# Substitutions in a minibinder against a TetR/AcrR family regulator

A tryptophan stands out at this site on a TetR/AcrR family transcriptional regulator from Actinomycetes. It sits on a helix beside an aspartate, in a surface that mixes hydrophobic and polar side chains.

Target sequence: MRMPQNSSTTSGRPYAGESHEDRAERRTRQLLDAGFELFGTVGYRATTVRALCREAKVTDRYFYKSFANTEELMAAVYQRCIERLTNAIIGRWDAMASTDLDEMITLGLDAFYAAVEDRRLARIIWLEILGASPQLDQVYDKTLSGLLNVIPPAVLDTFRQPGLDDEHARIIAIALIGAINTTGMAWYLRGYDTPREVIVAAMKRLITRHMT

Starting binder: MVYSILLKSDDEEKMERLRERLREISKKYDAENSSAVLKIKDGTYSVIFNDNGNDEALEEFLAAIEAAAN

Predicted structure:
């Protein structure tokens, strides 16, 4: 007896299971988690639908209800990695006790380099996505263009000079993203041979040198 | 996609309501840690929002920004 009714009497016994839509969402999340694990450890090209289903504990049938192929899953996994990275940065900014621009830069850098210390995430974003297929190259290019928006306008404003236009500020944003990204990739490829705080301090000095 | 903009306002209470509203939107779409509203200086605020690819979240964000800009 129980239903979207108020319930009473009786006890119609509530069924504790998931709705059909909740089960589908859980299966999709299991596949995303499996993709993150396998693409981030074994690699995209070595990962099969069968291996993904075994890791996710779902059937091949559920795989194809969610994704047409491993390429589509890889695109979703990559985007989830980028969202995890950007939300880690934004979360540190939302938790700030002050509005100091210097602290904002430090927390953003630390959040970024802490996130890429996950070797699975680092492998996916730097080794596995580019060159995997033309479609995945386009996902990479689109995501990179959107990452320019993570640089706060207040930081870009510190580089403004009389007579220089918005194009100059945009080029600075590209250069900052490039420097931050390339430093992280090199750190990953060398096995994280330097403490994170040293990487953050060096990048912070580079980004803020003109402000003193 | 991340949106990062500056707003000017001398109404601190309105900006605190904006911060709370953006946190509500983030929570509604299961995307905690996807927004920040930071006072930079002299009535200038940095507003950052990640819609996490959700068009409905973006629509609510834009409406919230429009309301706060007035």
């Amino acid at each position: 007896m129980r239903m979207p009714q108020n319930s009473s009497t009786t006890s119609g016994r509530p069924y504790a299971g998931e709705s059909h839509e909740d089960r589908a969402e859980r299966r999709t999340r299991q596949l995303l988690d499996a993709g993150f694990e396998l693409f981030g450890t074994v690699g995209y090209r070595a990962t099969t639908v069968r291996a993904l289903c075994r890791e996710a504990k779902v059937t091949d049938r559920y795989f194809y209800k969610s994704f047409a192929n491993t390429e589509e899953l890889m695109a979703a996994v990559y985007q989830r990695c980028i969202e995890r990275l950007t939300n880690a940065i934004i979360g540190r900014w939302d938790a700030m006790a002050s509005t100091d621009l210097d602290e904002m830069i430090t927390l953003g850098l630390d959040a970024f380099y802490a996130a890429v210390e996950d070797r699975r995430l680092a492998r996916i974003i730097w080794l596995e996505i580019l060159g995997a297929s033309p479609q995945l190259d386009q996902v990479y290019d689109k995501t990179l263009s959107g990452l320019l928006n993570v640089i706060p306008p207040a930081v870009l404003d510190t580089f403004r000079q009389p007579g220089l236009d918005d194009e100059h500020a945009r080029i600075i944003a590209i250069a900052l993203i490039g420097a931050i990204n390339t430093t992280g990739m090199a750190w990953y490829l060398r096995g994280y041979d330097t403490p994170r705080e040293v990487i953050v301090a060096a990048m912070k000095r580079l980004i803020t040198r003109h402000m003193t | 996609m991340v949106y990062s903009i500056l707003l000017k306002s001398d109404d601190e209470e309105k900006m605190e309501r904006l911060r709370e509203r953006l946190r509500e939107i983030s929570k509604k779409y299961d995307a905690e840690n996807s927004s920040a509203v930071l006072k930079i200086k002299d009535g200038t605020y940095s507003v950052i929002f990640n819609d996490n690819g959700n068009d409905e979240a973006l629509e609510e964000f834009l409406a919230a920004i429009e309301a706060a800009a007035n």

The binder has 70 residues, so every higher residue number below belongs to the target, including that tryptophan, W93. All structures and shifts in binding described here come from computation, and none has been checked by experiment.

## R19A/R23Q/A36M/L38K

On helix 1 of the starting binder, R23 forms a salt bridge with target D94, which R19 only grazes. On strand 2, A36 lies against W93 and D94, and L38 against W93 and M104. Predicted affinity falls sharply, and no reliable pose emerges. Losing the salt bridge while crowding W93 with bulk and charge may be responsible.

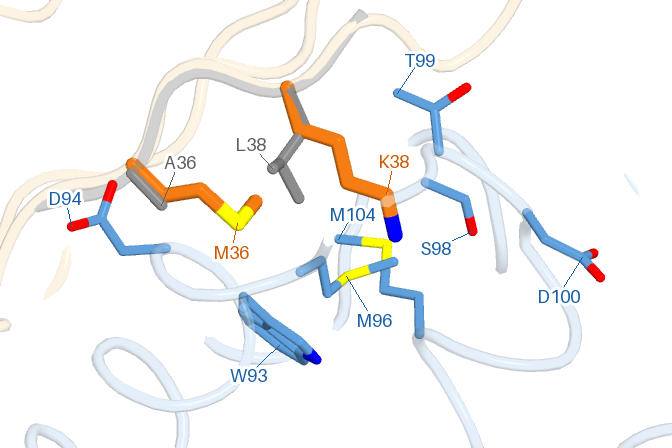
L38K and A36M laid onto the earlier pose near W93, D94 and M104, with old side chains gray, new ones orange and target residues blue. In every panel, a dashed line is a polar contact in that particular model; the discussion ignores those that don't recur across predictions.

## R19L/E32S

R19 and loop residue E32 make only glancing contact, with D94 and N87 respectively. The design is predicted to bind far worse and cannot be placed with confidence. Such faint contacts do not explain so large a loss.

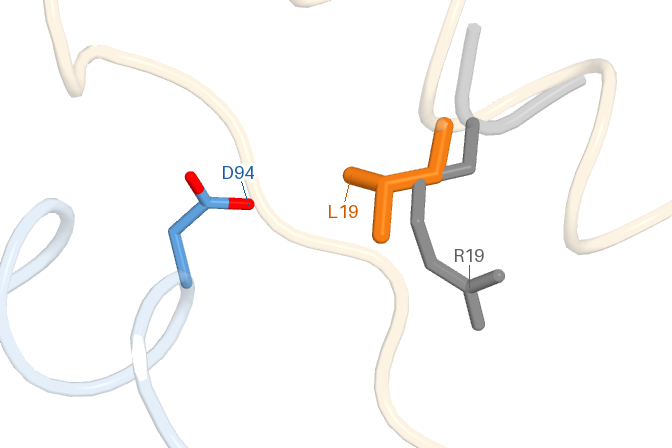
R19L beside target D94.

## E32T/N52K

E32 skims N87, while N52, also in a loop, rests on E83 and hydrogen-bonds to N87. The calculation disfavors the pair. T32 stays marginal, and K52 still meets E83 but lacks the bond to N87. That loss may outweigh a new hydrogen bond from R23 to the D94 backbone.

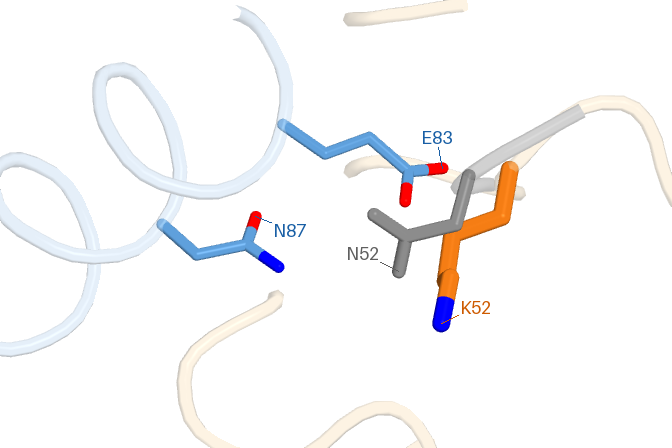
N52K with target E83 and N87.

## R19W/E32D/A36M/K39Q

R19 and E32 are peripheral, A36 sits against W93 and D94, and K39 on strand 2 makes a backbone hydrogen bond to T99. The set is predicted to be strongly deleterious, and its pose is uncertain. Methionine may not fit the space alanine occupies, though its effect is not isolated.

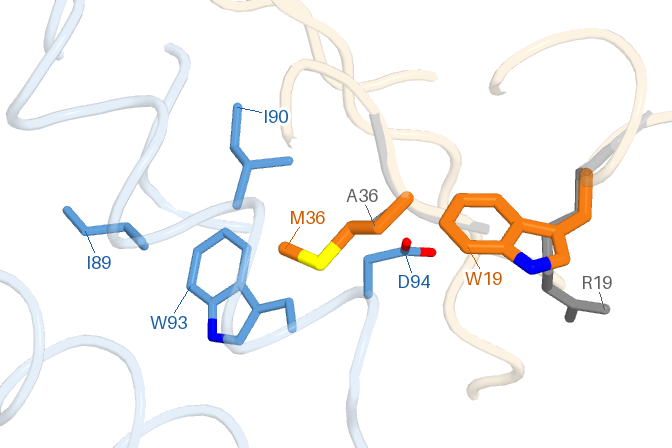
A36M and R19W laid onto the earlier pose near target I90, W93 and D94.

## L6F/N33H

L6 on strand 1 contacts P153, and loop residue N33 lies over N87 and G91. Predicted affinity falls. F6 adds A154, V2 gains I90 and R23 bonds to the D94 backbone, but H33 keeps only G91. The lost contact with N87 may matter more than these additions.

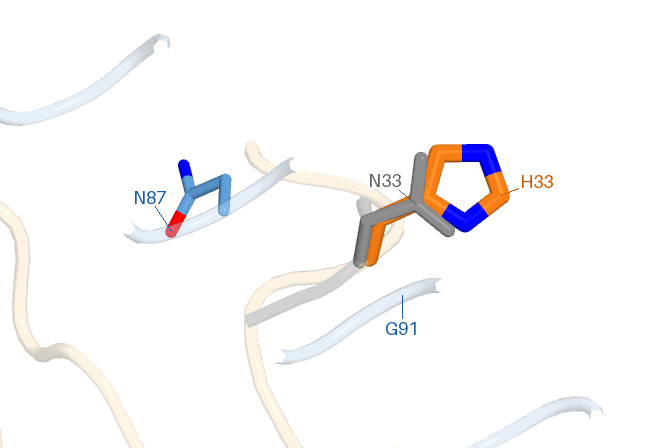
N33H with target N87 and G91.

## R19L/R23E

Both arginines near D94 are replaced, the peripheral R19 and the salt-bridging R23. The calculation strongly disfavors this design and finds no dependable pose. A glutamate at position 23 would plausibly repel D94, although R19L may contribute too.

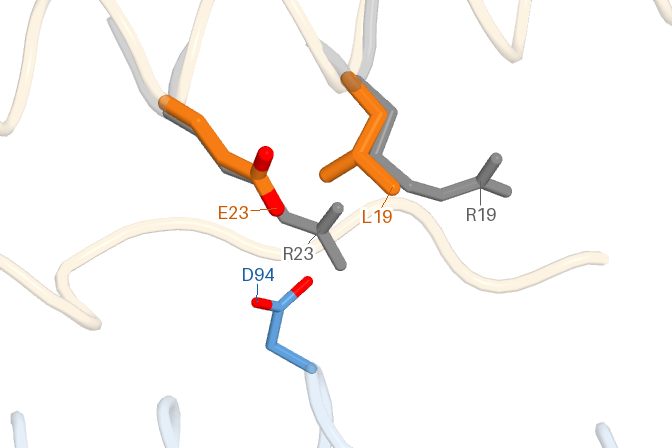
R23E and R19L laid onto the earlier pose beside target D94.

## R23L/E32Q

R23 pairs with D94, and E32 lightly brushes N87. The design is predicted to bind worse. L23 has no lasting contact and Q32 remains marginal, but R19 takes over the salt bridge. This backup may be why the loss is milder than when both arginines go.

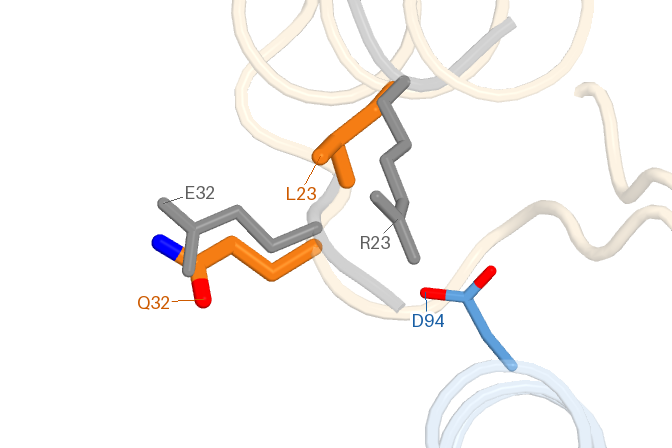
R23L and E32Q, with target D94.

## N33Y/N52A

N33 contacts N87 and G91, while N52 contacts E83 and hydrogen-bonds to N87. Replacing both is predicted to be deleterious. The pose is too uncertain to interpret, but the result fits a preference for small amides around N87.

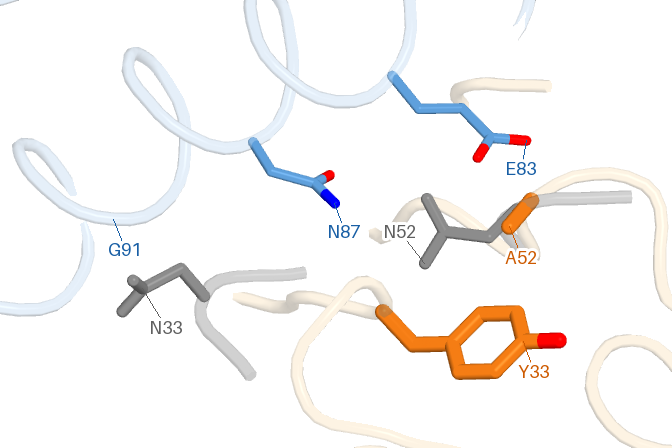
N33Y and N52A laid onto the earlier pose near target E83, N87 and G91.

## I5Q/L38N

I5 on strand 1 just reaches P153, and L38 lies against W93 and M104. Predicted affinity rises, and this design replaces the start as the running best. Q5 remains peripheral, while N38 keeps both neighbors and hydrogen-bonds to the W93 backbone. S4 and R23 gain bonds to the backbones of N149 and D94 respectively, and K39 loses its bond to T99. The added bonds may help, but neither substitution is tested alone.

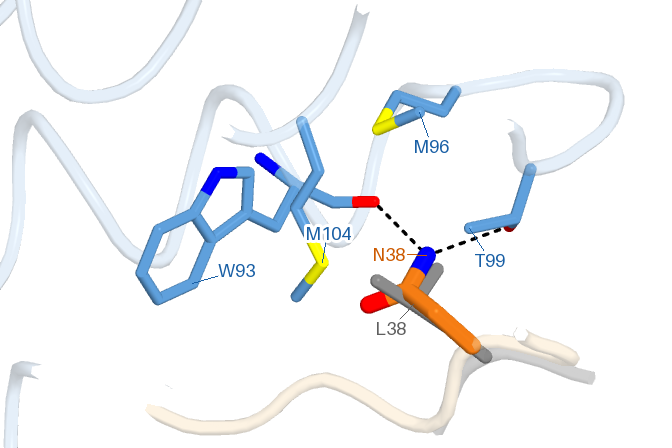
L38N among target W93, M96, T99 and M104.

## N38H/I48L

N38 bonds to W93 and touches M104, while I48 on strand 3 rests on I90 and W93. Predicted affinity drops steeply. H38 retains only M104 and L48 only W93, although V2 gains I90 and R19 bonds to the D94 backbone. The fit around the tryptophan appears sensitive to side-chain shape.

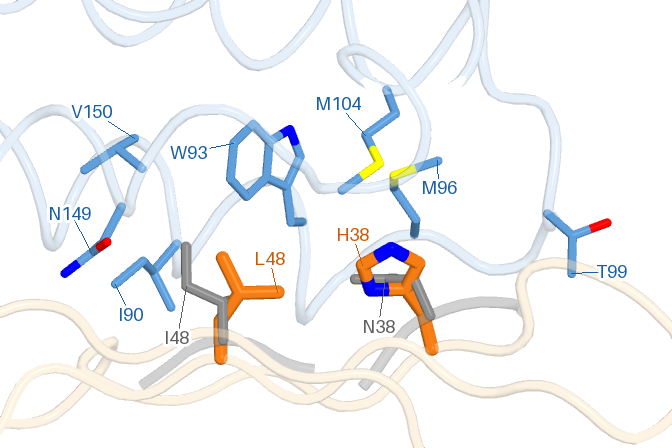
I48L and N38H near target I90, W93 and M104.

## V2T/S46V/I48L/N50G

V2 on strand 1 nestles among T86, N149 and V150, with a backbone hydrogen bond to N149. On strand 3, S46 grazes M104 and P152, I48 contacts I90 and W93, and N50 bonds to N87. The design is predicted to bind much worse, with no trustworthy pose. It probably disturbs hydrophobic packing and polar anchoring together.

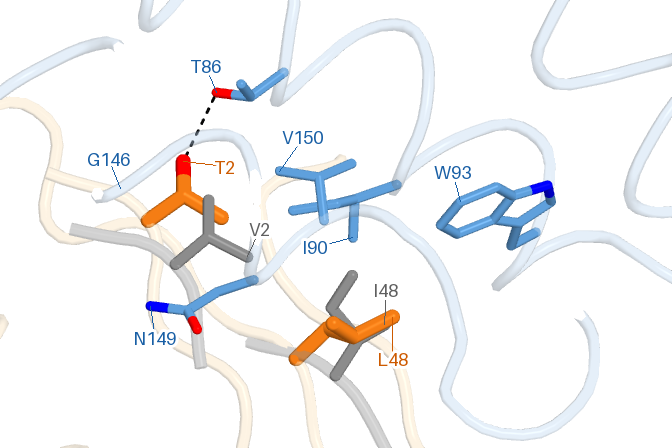
V2T and I48L near target T86, I90, W93 and V150.

## Q5V/N38L

Q5 lies at the edge of P153, and N38 contacts M104 and bonds to the W93 backbone. The pair is disfavored by the calculation. V5 stays marginal, L38 touches W93, M96 and M104, and K39 regains T99. The bonds from positions 38 and 23 to the target backbone disappear, which may matter, as may the loss of glutamine at position 5.

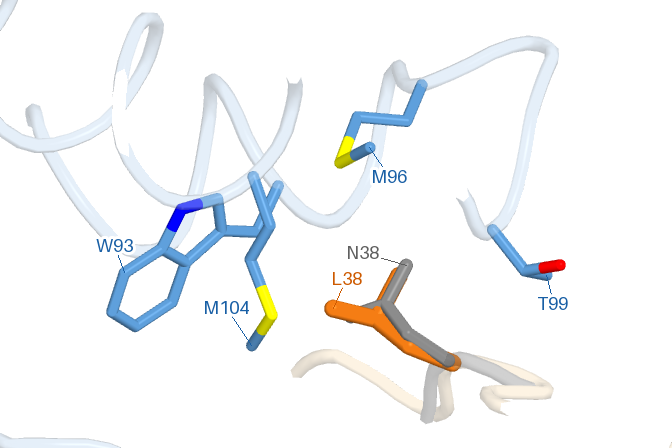
N38L among target W93, M96, T99 and M104.

## V2I/S4I

V2 and S4 both hydrogen-bond strand 1 to N149, with V2 also meeting T86 and V150, and S4 meeting P153. A large fall in predicted affinity follows, and the pose is unresolved. Bulkier side chains may push the strand away, and isoleucine lacks serine's hydroxyl.

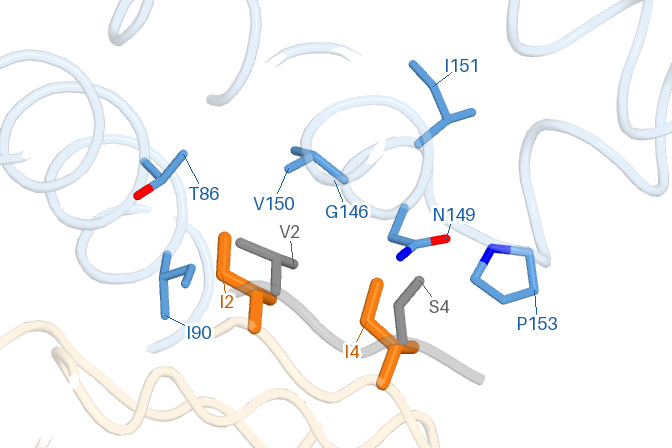
V2I and S4I near target T86, N149, V150 and P153.

## S4M/S34I/K39H/S46M

S4 bonds to the N149 backbone and touches P153. The others make faint contacts: loop residue S34 with N87 and I90, K39 with T99, and S46 with M104 and P152. The calculation heavily disfavors the set and yields no convincing pose. Enlarging the serines may overfill the interface.

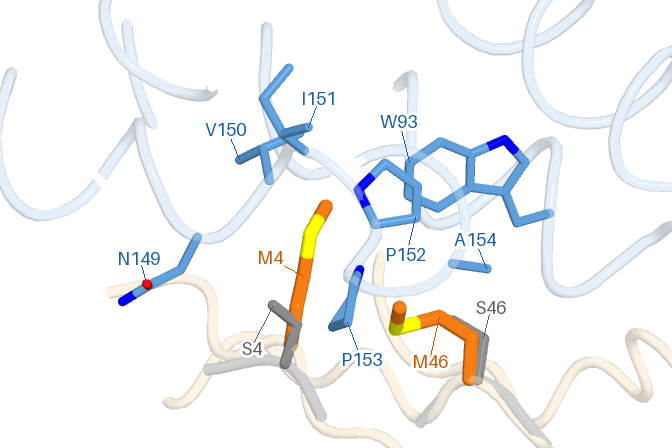
S4M and S46M laid onto the earlier pose near target W93, N149, P152 and P153.

## V2Y/N38G

V2 fits against T86, N149 and V150, and N38 against W93 and M104. These substitutions are predicted to be severely deleterious, leaving the binder's placement in doubt. Tyrosine is probably too large for the valine's niche, while glycine offers W93 no side chain.

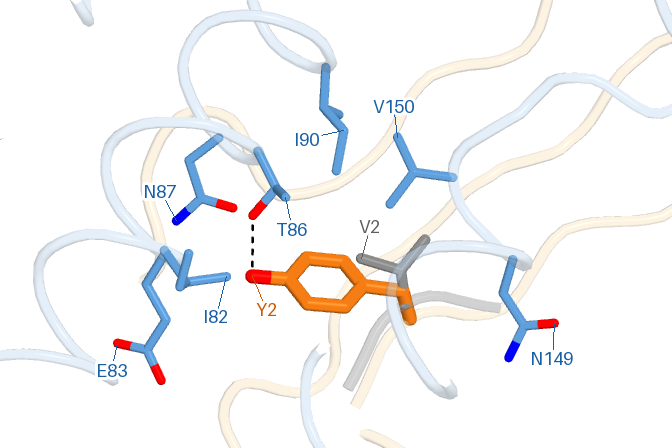
V2Y near target T86, I90, N149 and V150.

## L6Y/I40L

L6 rests on P153, and I40 on strand 2 rests on A154. The pair is predicted to be neutral and is not kept. Y6 spreads over P153, A154 and D157, hydrogen-bonding to D157 and the A154 backbone, while L40 only skims T99, M104 and A154. Gain and loss may cancel, or this edge may contribute little.

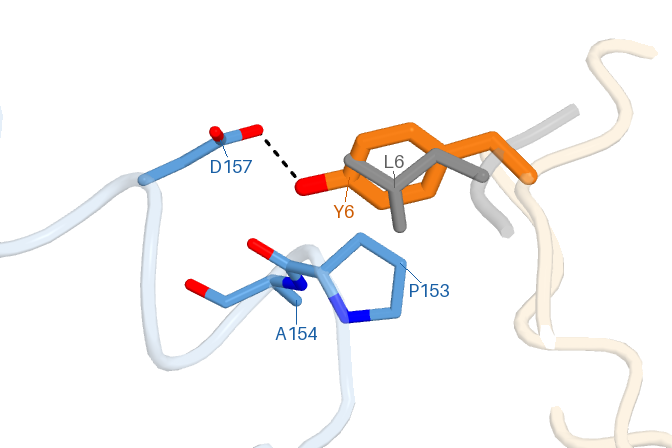
L6Y with target P153, A154 and D157.

## N38L/A57M

N38 contacts W93 and M104 and bonds to the W93 backbone, whereas A57 on helix 2 has no stable target contact. The design is predicted to bind better and becomes the running best. L38 keeps both neighbors without the bond, and K39 regains T99. S4 loses its bond to N149, N52 leaves E83, and M57 stays off the interface. The contacts do not explain the gain. Since N38L is disfavored alongside Q5V, the difference may lie with Q5 or with M57, perhaps acting through the binder's own fold.

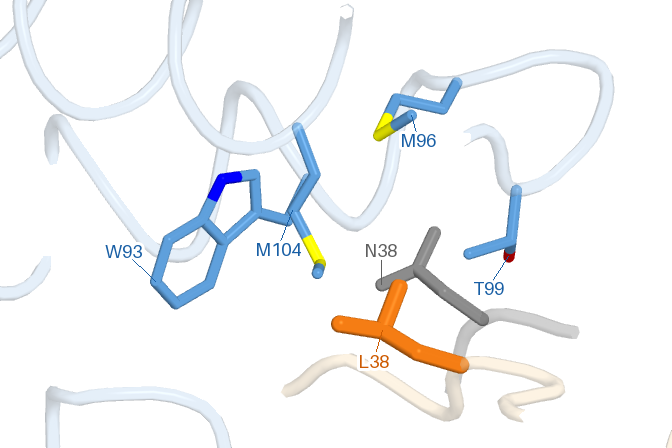
N38L beside target W93 and M104.

## L6D/Y29Q/L38N/D55E

L6 touches P153, and L38 touches W93 and M104. Neither Y29 on helix 1 nor D55 on helix 2 steadily meets the target. The calculation favors this design, making it the running best. N38 again bonds to the W93 backbone, and S46, I48 and N50 gain contact with M104, V150 and T86 respectively. V2 loses T86, I40 loses A154, and K39 loses its bond to T99. D6 sits near the like-charged D157, so closer packing along strand 3 may be offsetting some repulsion. No single substitution can be credited.

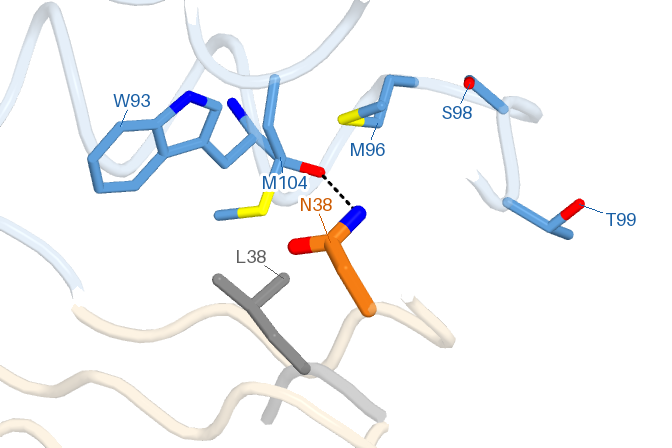
L38N with target W93, M96, T99 and M104.

## I5Q/L6D/Y29Q/L38N/D55E/A57M

The best design overall carries these substitutions. It is predicted to bind far better than the start, with a confidently modelled interface.

Final binder: MVYSQDLKSDDEEKMERLRERLREISKKQDAENSSAVNKIKDGTYSVIFNDNGNEEMLEEFLAAIEAAAN

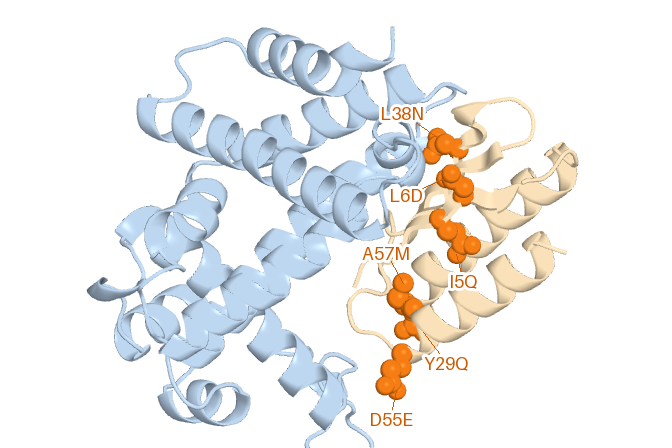
The final complex, with the target pale blue, the binder pale orange and side chains that differ from the start as orange spheres.

## What this target wants from a binder

The predictions favor compact side chains over the target's hydrophobic patch: binder V2 against N149 and V150, A36 against W93, and I48 across I90, W93 and V150. Position 38 suits asparagine or leucine, both of which reach W93 and M104. Asparagine adds a bond to the target backbone, but each appears in a favored design.

Around this patch, the calculation prefers an arginine at position 23 to pair with target D94, with R19 nearby, and asparagines at positions 33, 50 and 52 around target N87. Extra contacts from position 6 come with no predicted gain in the combinations tried.

Disfavored designs enlarge V2, A36 or the serines at positions 4, 34 and 46, put lysine, histidine or glycine at position 38, change I48 to leucine, or remove those arginines or asparagines. Every design changes several residues at once, so these preferences are inferences from combinations.